Client: The target is a bacterial CN hydrolase domain-containing protein: MWFPETTRTLAAMGAEVILHPTMTDTIDRDIELSIARTNAAVNQCYFFDINGAGALGNGRSIVVGPSGDVIHQAGTGEEVMPIEVDMNRVRRERETGLRGLGQPLKSFRERRVDFSVYRSENGSTAFLDTLGPLAKPLRADVEEY

The starting minibinder is: DDEAVLEVDIEPLEDGRFRLFVRVVSPRAAEAASVTLDGEEDRVRVQVVSEDGEEVPVRVRVSS

Backbone model:
């Protein structure tokens, strides 16, 4: 889910429900919940961000509807519960948009912007090359003498 | 059996509605994956797509 491009690609190919397994046991979960809601809203799909609990992660799975509405927010414990999805809702909202003017998939189809960052043969990623290598997080597990 | 990351039980309902039971069963694949449901004529079609091109094992059961 950290790559918005992945979710948009699936939605543009017709995905109506996206299931995303995650294994988060850090403070990043709050941001991931916000990203899940955004993914659902901007791609007009159901988005299930299913996080592990206990040894697998810190729980807090979220299910979001195609308008960005939170359908269910799980606690930190292990939960299994049925979620009803309505494909007709997805299709209607993709056609008419969110209240106001939200028709994100139609807007994406009609876009006039050429996103050169995705073309493999150009050098539009030169800034990214200035960033250092990916780093593993350091844990401040122990401070001792 | 394959070592699945997700288990999805799908119960078709009326009029293009479905009841889903979704759980993580293995943390092996941390990368994003998706399952696409195709509700054409109340049929369920599942597509598994990985962000990084690796297969993400998903166990899917459709009950009727």
């Amino acid at each position: 889910m950290w790559f918005p491009e992945t979710t948009r690609t699936l939605a543009a190919m017709g995905a109506e429900v996206i299931l995303h397994p995650t294994m988060t046991d850090t403070i990043d979960r709050d941001i991931e919940l916000s990203i899940a809601r955004t993914n659902a809203a901007v791609n007009q799909c159901y988005f299930f961000d299913i996080n592990g609990a206990g040894a697998l992660g810190n729980g807090r799975s979220i299910v979001v509807g195609p308008s960005g509405d939170v359908i269910h927010q799980a606690g930190t414990g292990e939960e299994v519960m049925p979620i009803e999805v309505d494909m007709n809702r997805v299709r209607r909202e993709r056609e008419t948009g969110l209240r106001g003017l939200g028709q994100p998939l139609k807007s994406f189809r009609e876009r006039r912007v050429d996103f050169s960052v995705y073309r493999s043969e150009n050098g539009s990623t030169a800034f990214l090359d200035t960033l250092g290598p990916l780093a593993k997080p350091l844990r401040a597990d122990v401070e001792e003498y | 059996d394959d070592e699945a990351v997700l288990e999805v039980d799908i119960e078709p309902l009326e009029d293009g509605r479905f009841r889903l039971f979704v759980r993580v069963v293995s943390p092996r694949a941390a990368e994003a994956a998706s399952v696409t449901l195709d509700g054409e004529e109340d049929r369920v079609r599942v597509q598994v797509v990985s962000e990084d091109g690796e297969e993400v094992p998903v166990r899917v059961r459709v009950s009727s």

Consultant: All structures and binding effects discussed here are computed predictions, not measurements.

Client: In the first round, is Leu20Met + Thr36Tyr likely to harm binding?

Consultant: No, it is predicted to be neutral, so the starting design stays. On the binder's second strand, Met20 keeps leucine's backbone hydrogen bond with target Ile83 and its contact with Phe48, adding target Val17, Leu19 and Val85. On the third strand, Tyr36 gives up threonine's packing against target Ala15 and only grazes Gly14 and Glu16. Gain and loss may cancel.

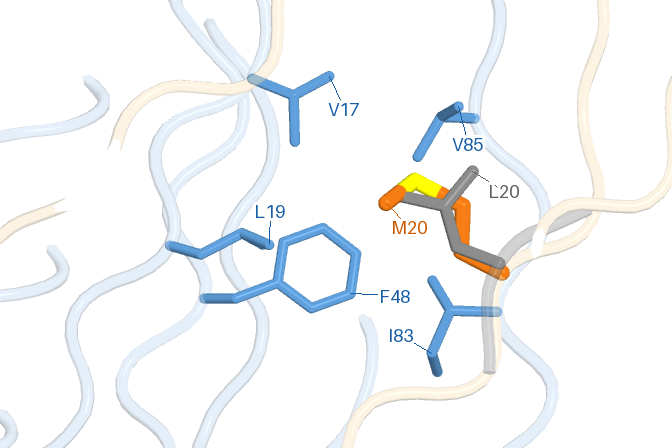
Leu20Met, with the old side chain gray, the new one orange, and target Val17, Leu19, Phe48, Ile83 and Val85 blue. These views use one predicted model apiece and draw its polar contacts as dashes; a bond that most other predictions lack is treated as absent in the text.

Client: Any binding benefit from Ala29Leu + Glu31Pro?

Consultant: No predicted benefit, and no harm. Both sit in a binder loop. Leu29 brushes target Met23 and Arg139 where alanine had no steady partner, and Pro31, like glutamate, only skims target Pro21.

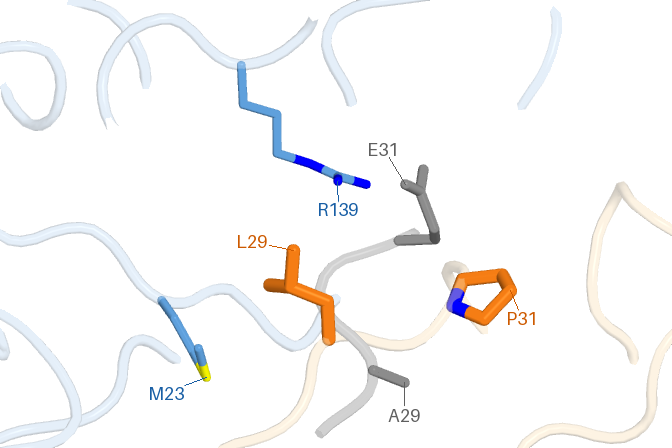
Ala29Leu + Glu31Pro with target Met23 and Arg139.

Client: True or false: Phe18Tyr + Val24Ile makes this a weaker binder.

Consultant: False; predicted binding barely shifts. These second-strand mutations are conservative. Tyr18 lies against target Val85 and Met87 as phenylalanine did, while Ile24 retains target Pro21 and Ile50 and also reaches Asn51.

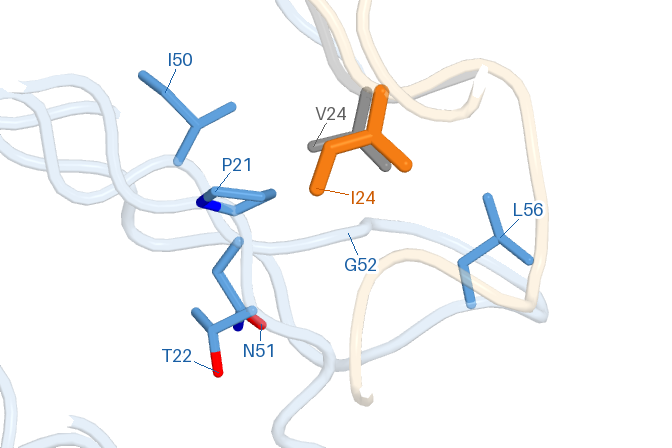
Val24Ile with target Pro21, Ile50, Asn51 and their neighbours.

Client: Assume Ser34Thr is introduced. Is binding predicted to drop?

Consultant: No, it is predicted to stay level. This third-strand residue trades target Ile18 for Met1 and Leu10, while binder Glu51 loses its hydrogen bond to the target's Met1 backbone. The starting design is still the best design so far.

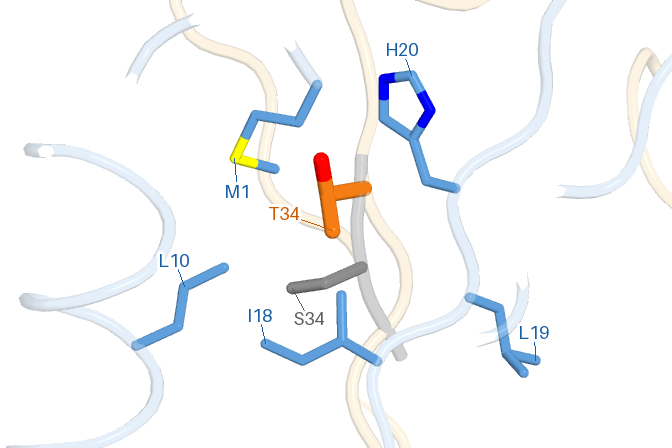
Ser34Thr with target Met1, Leu10, Ile18, Leu19 and His20.

Client: Is Asp38Ile + Glu51Leu likely to be harmful?

Consultant: No, it is predicted to help, and this becomes the best design so far. Asp38, on the third strand, had no steady partner, whereas isoleucine rests against target Gly14 and Ala15. Loop residue 51 exchanges its hydrogen bond to target Met1 and contact with Phe3 for packing against Trp2 and Thr6. Binder Ser34 also gains a hydrogen bond to target His20. Nonpolar side chains may suit these uncharged patches better than acids, though neither mutation can be credited alone.

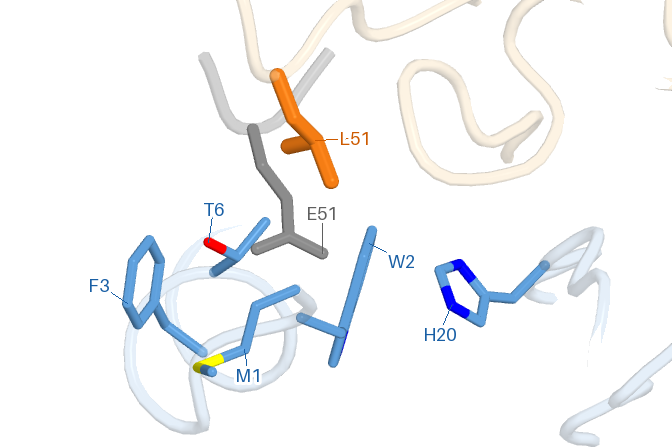
Glu51Leu with target Met1, Trp2, Phe3, Thr6 and His20.

Client: On that new design, any benefit from Val22Phe + Val49Phe?

Consultant: Neither benefit nor harm is predicted. On the fourth strand, Phe49 keeps target Leu10 and adds Trp2 and Thr6. On the second, Phe22 keeps target Phe48 and Ile50 but loses Leu19. The extra bulk brings no net advantage, so both valines stay.

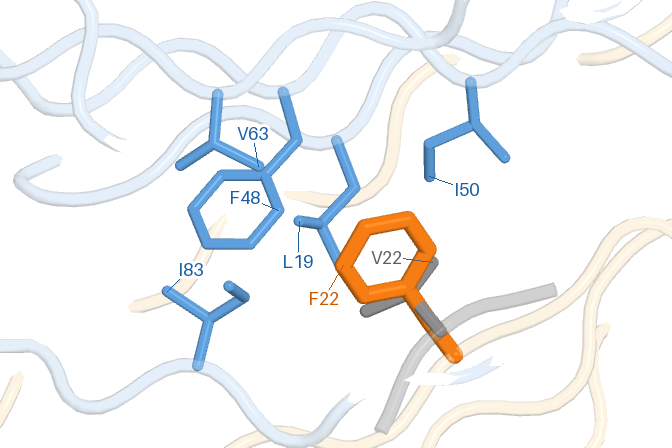
Val22Phe with target Leu19, Phe48, Ile50, Val63 and Ile83.

Client: True or false: Leu20Ile + Glu31Asp weakens binding.

Consultant: False, predicted binding strengthens, and both mutations carry forward. Ile20 preserves leucine's contacts with target Phe48, Ile83 and Val85 and adds Val17 and Leu19. Asp31 forms a backbone hydrogen bond with target Met1, where glutamate had no stable contact. Isoleucine's branching may fit the hydrophobic patch well, but Met20 reached the same residues in a neutral round, so those contacts alone don't explain the gain.

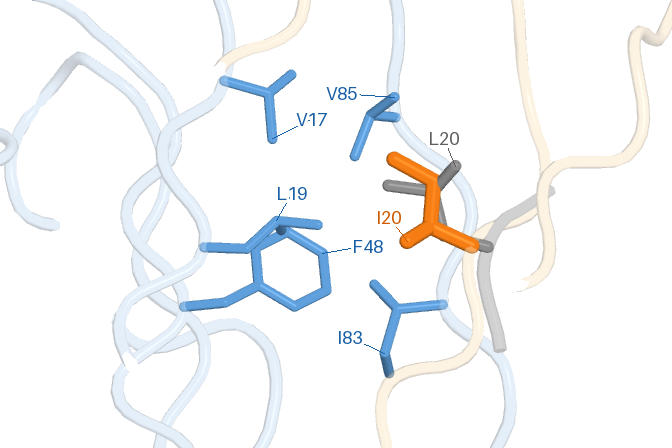
Leu20Ile with target Val17, Leu19, Phe48, Ile83 and Val85.

Client: Suppose Leu6Asn + Gly16Ala is introduced. Is binding predicted to drop?

Consultant: Yes, it is predicted to drop sharply. On the first strand, Leu6 packed against target Pro21, which the polar asparagine hardly reaches. Loop residue Ala16 keeps glycine's backbone hydrogen bond with target Met87. Elsewhere, binder Ile20 loses target Leu19, and binder Ser34 loses its bond to target His20. Removing a hydrophobic support at position 6 is a plausible cause, but the pair isn't separated.

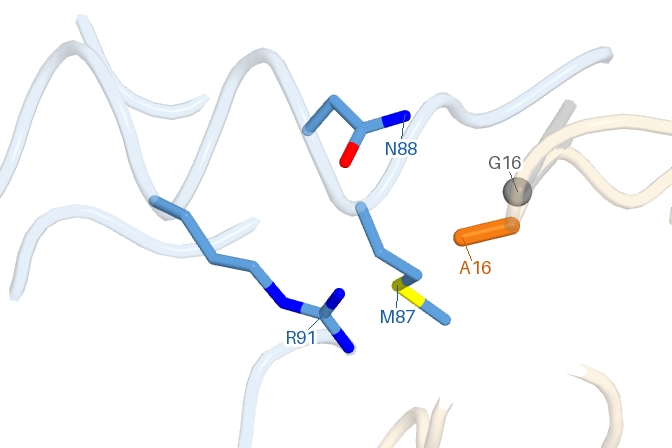
Gly16Ala with target Met87, Asn88 and Arg91.

Client: Is Val8Phe likely to hurt binding?

Consultant: Yes, the predicted harm is large. Val8, on the first strand, sat against target Leu19, but phenylalanine finds no lasting contact. Binder Ile20 also loses that leucine, and binder Ala29 loses target Pro21. The ring is probably too big for the space and disturbs nearby packing.

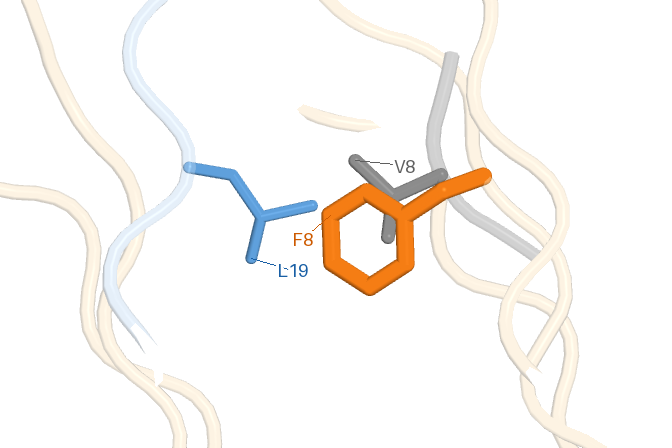
Val8Phe with target Leu19.

Client: Does Asp15Arg + Leu51Met bring any benefit?

Consultant: No benefit and no harm in the predictions. Loop residue 15 bonds to target Asn88 through its backbone, which may be why reversing its charge is tolerated. Met51 touches target Thr6 just as leucine did.

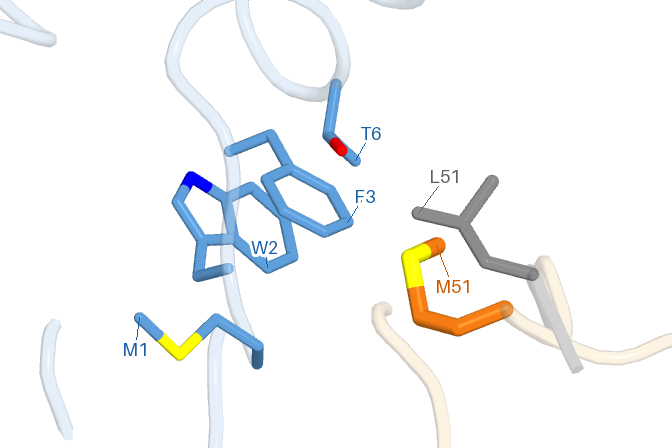
Leu51Met with target Met1, Trp2, Phe3 and Thr6.

Client: True or false: Ala33Lys makes the binder weaker.

Consultant: True, it is predicted to become weaker. Ala33, on the third strand, only skimmed target His20 and Pro21. Lysine gains a backbone hydrogen bond to that histidine, but binder Ser34 loses its own bond to it, and binder Ala29 and Ala30 come away from target Pro21 and Thr22. A long side chain here may displace the adjoining loop.

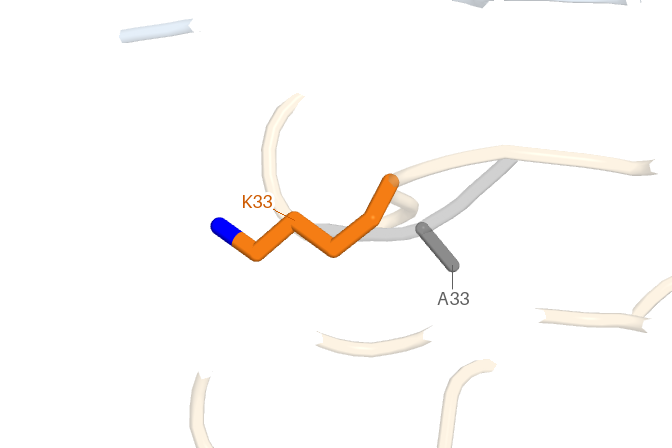
Ala33Lys, with no target residue near enough to be drawn.

Client: Assume Gly16Asp goes in. Is binding expected to fall?

Consultant: No, it is predicted to rise, giving a new best design so far. Asp16 keeps the backbone hydrogen bond with target Met87, now packs against that residue too, and forms a salt bridge with target Arg91. Binder Pro27 also picks up target Met23. This mutation comes alone, so it earns the credit, probably by offering the arginine an opposite charge where glycine had no side chain.

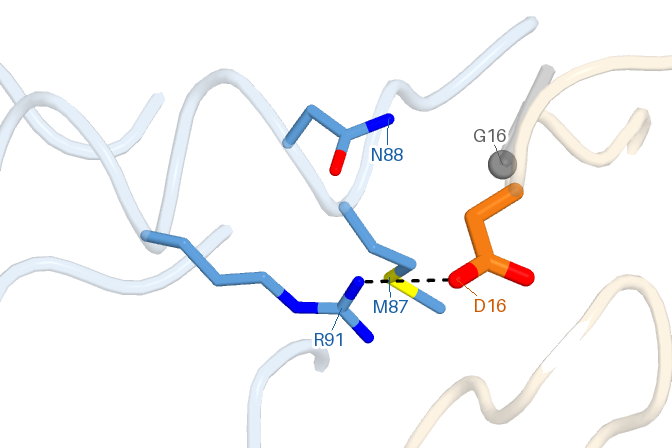
Gly16Asp with target Met87, Asn88 and Arg91.

Client: With Asp16 in the binder, is Leu6Phe + Phe18Tyr likely to be harmful?

Consultant: Yes, it is predicted to harm binding. Phe6 keeps target Pro21 and adds Leu19 and Ile50, while Tyr18 retains target Val85 and Met87. Binder Pro27 loses target Met23, but the contacts don't clearly explain the decline. Tyr18 appeared in a neutral round earlier, which casts suspicion on Phe6.

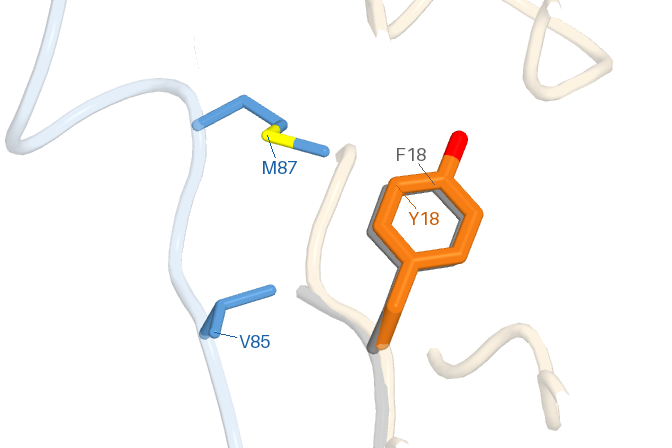
Phe18Tyr with target Val85 and Met87.

Client: Any binding benefit from Leu6Phe + Thr36Val?

Consultant: None. It's a predicted liability. Phe6 again adds target Leu19, and Val36 meets target Leu10 and Ala15 as threonine did, while binder Phe21 loses target Val80. Both rounds with Phe6 fare worse, suggesting that the ring crowds the interface, although losing threonine's hydroxyl could also matter.

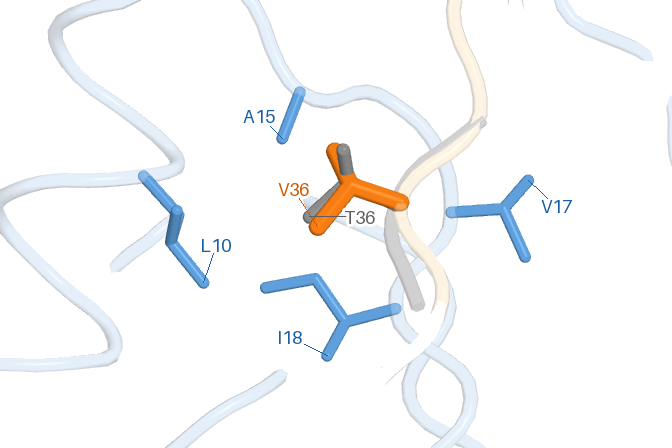
Thr36Val with target Leu10, Ala15, Val17 and Ile18.

Client: True or false: Ala33Gln + Thr36Val gives a weaker binder.

Consultant: True, modelled binding weakens. Gln33, like alanine, makes only glancing contact, and Val36 keeps threonine's partners. However, binder Asp31 loses the hydrogen bonds it makes with target His20 and Pro21 in the best design so far. That fits a larger residue 33 unsettling the loop, though Val36 may share the blame.

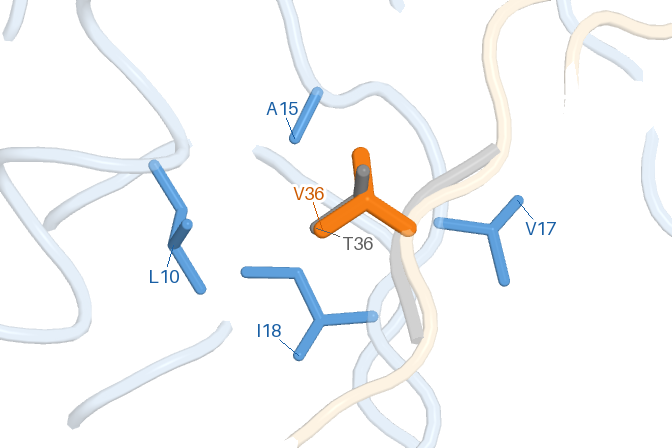
Thr36Val beside target Leu10, Ala15, Val17 and Ile18.

Client: If Leu51His + Asp52Asn is introduced, is binding predicted to drop?

Consultant: No, it is predicted to hold level. In this design, Leu51 only brushes target Met1, Trp2 and Thr6, and histidine brushes just Thr6. Its loop neighbour at 52 has no steady partner before or after, so little seems to be at stake.

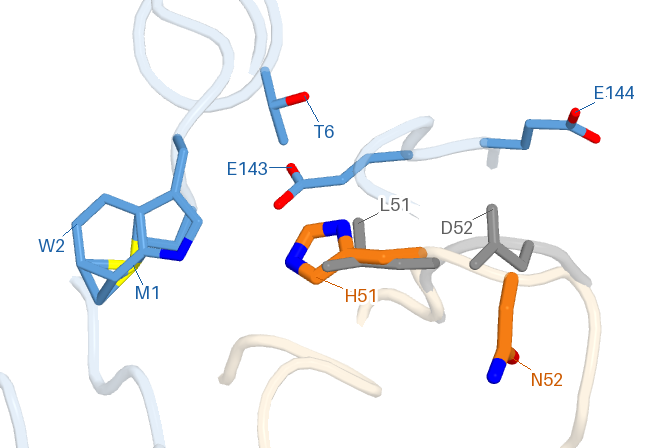
Leu51His + Asp52Asn with target Met1, Trp2, Thr6, Glu143 and Glu144.

Client: Is Asp31Phe + Ala33Glu likely to damage binding?

Consultant: Yes, harm is predicted. Phe31 gives up aspartate's hydrogen bonds with target His20 and Pro21 and finds no replacement. Glu33 bonds to target Met1 and His20 and touches Thr6, yet the binder's second strand suffers: Arg17 loses its salt bridge with target Glu84, and binder Ile20 and Val24 lose target Leu19 and Pro21. Either mutation could be responsible.

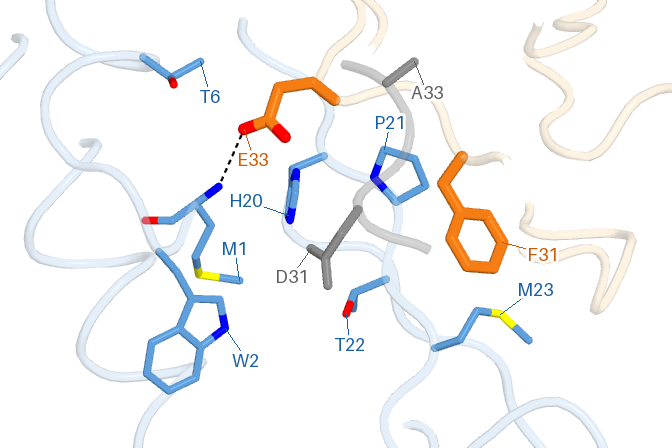
Asp31Phe + Ala33Glu with target Met1, Thr6, His20, Pro21 and their neighbours.

Client: Which design is best overall?

Consultant: The one carrying Gly16Asp + Leu20Ile + Glu31Asp + Asp38Ile + Glu51Leu. It is predicted to bind far better than the starting design, and its interface is modelled with confidence.

Its sequence is: DDEAVLEVDIEPLEDDRFRIFVRVVSPRAADAASVTLIGEEDRVRVQVVSLDGEEVPVRVRVSS

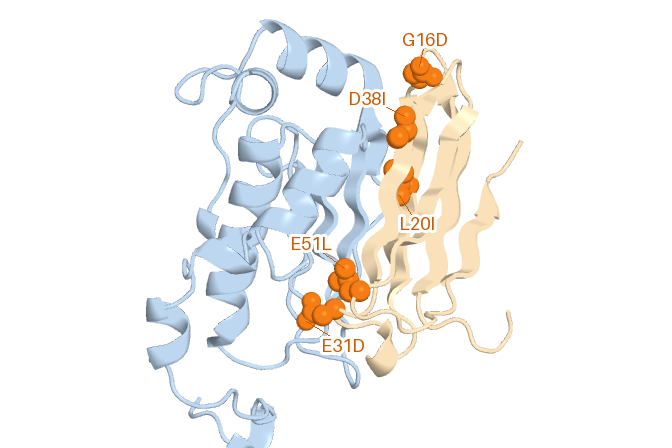
The final complex, with the target pale blue, the binder pale orange, and side chains that differ from the start as orange spheres.

Client: What does this target want from a binder?

Consultant: The predictions favor backbone pairing around a closely fitted hydrophobic centre. Binder Asp16, Phe18 and Ile20 make backbone hydrogen bonds with target Met87, Val85 and Ile83, while binder Val35 and Leu37 pair with target Leu19, Val17 and Glu16. Modest aliphatic side chains at binder positions 6, 8, 20, 22 and 24 cover target Leu19, Pro21, Phe48 and Ile50.

Around that centre, the clearest preference is for aspartate at binder position 16, facing target Arg91. Binder Arg17 and Arg19 form salt bridges with target Glu84, though neither is varied. Ile20 with Asp31, and Ile38 with Leu51, are favored as pairs, and position 51 also accepts methionine or histidine.

The predictions argue against phenylalanine at binder position 8 and lysine at 33. Less directly, from paired mutations, they favor leucine over asparagine or phenylalanine at 6, and alanine over other long side chains at 33. Added bulk often makes new contacts without improving predicted binding, so it is best avoided wherever it costs existing packing or hydrogen bonds.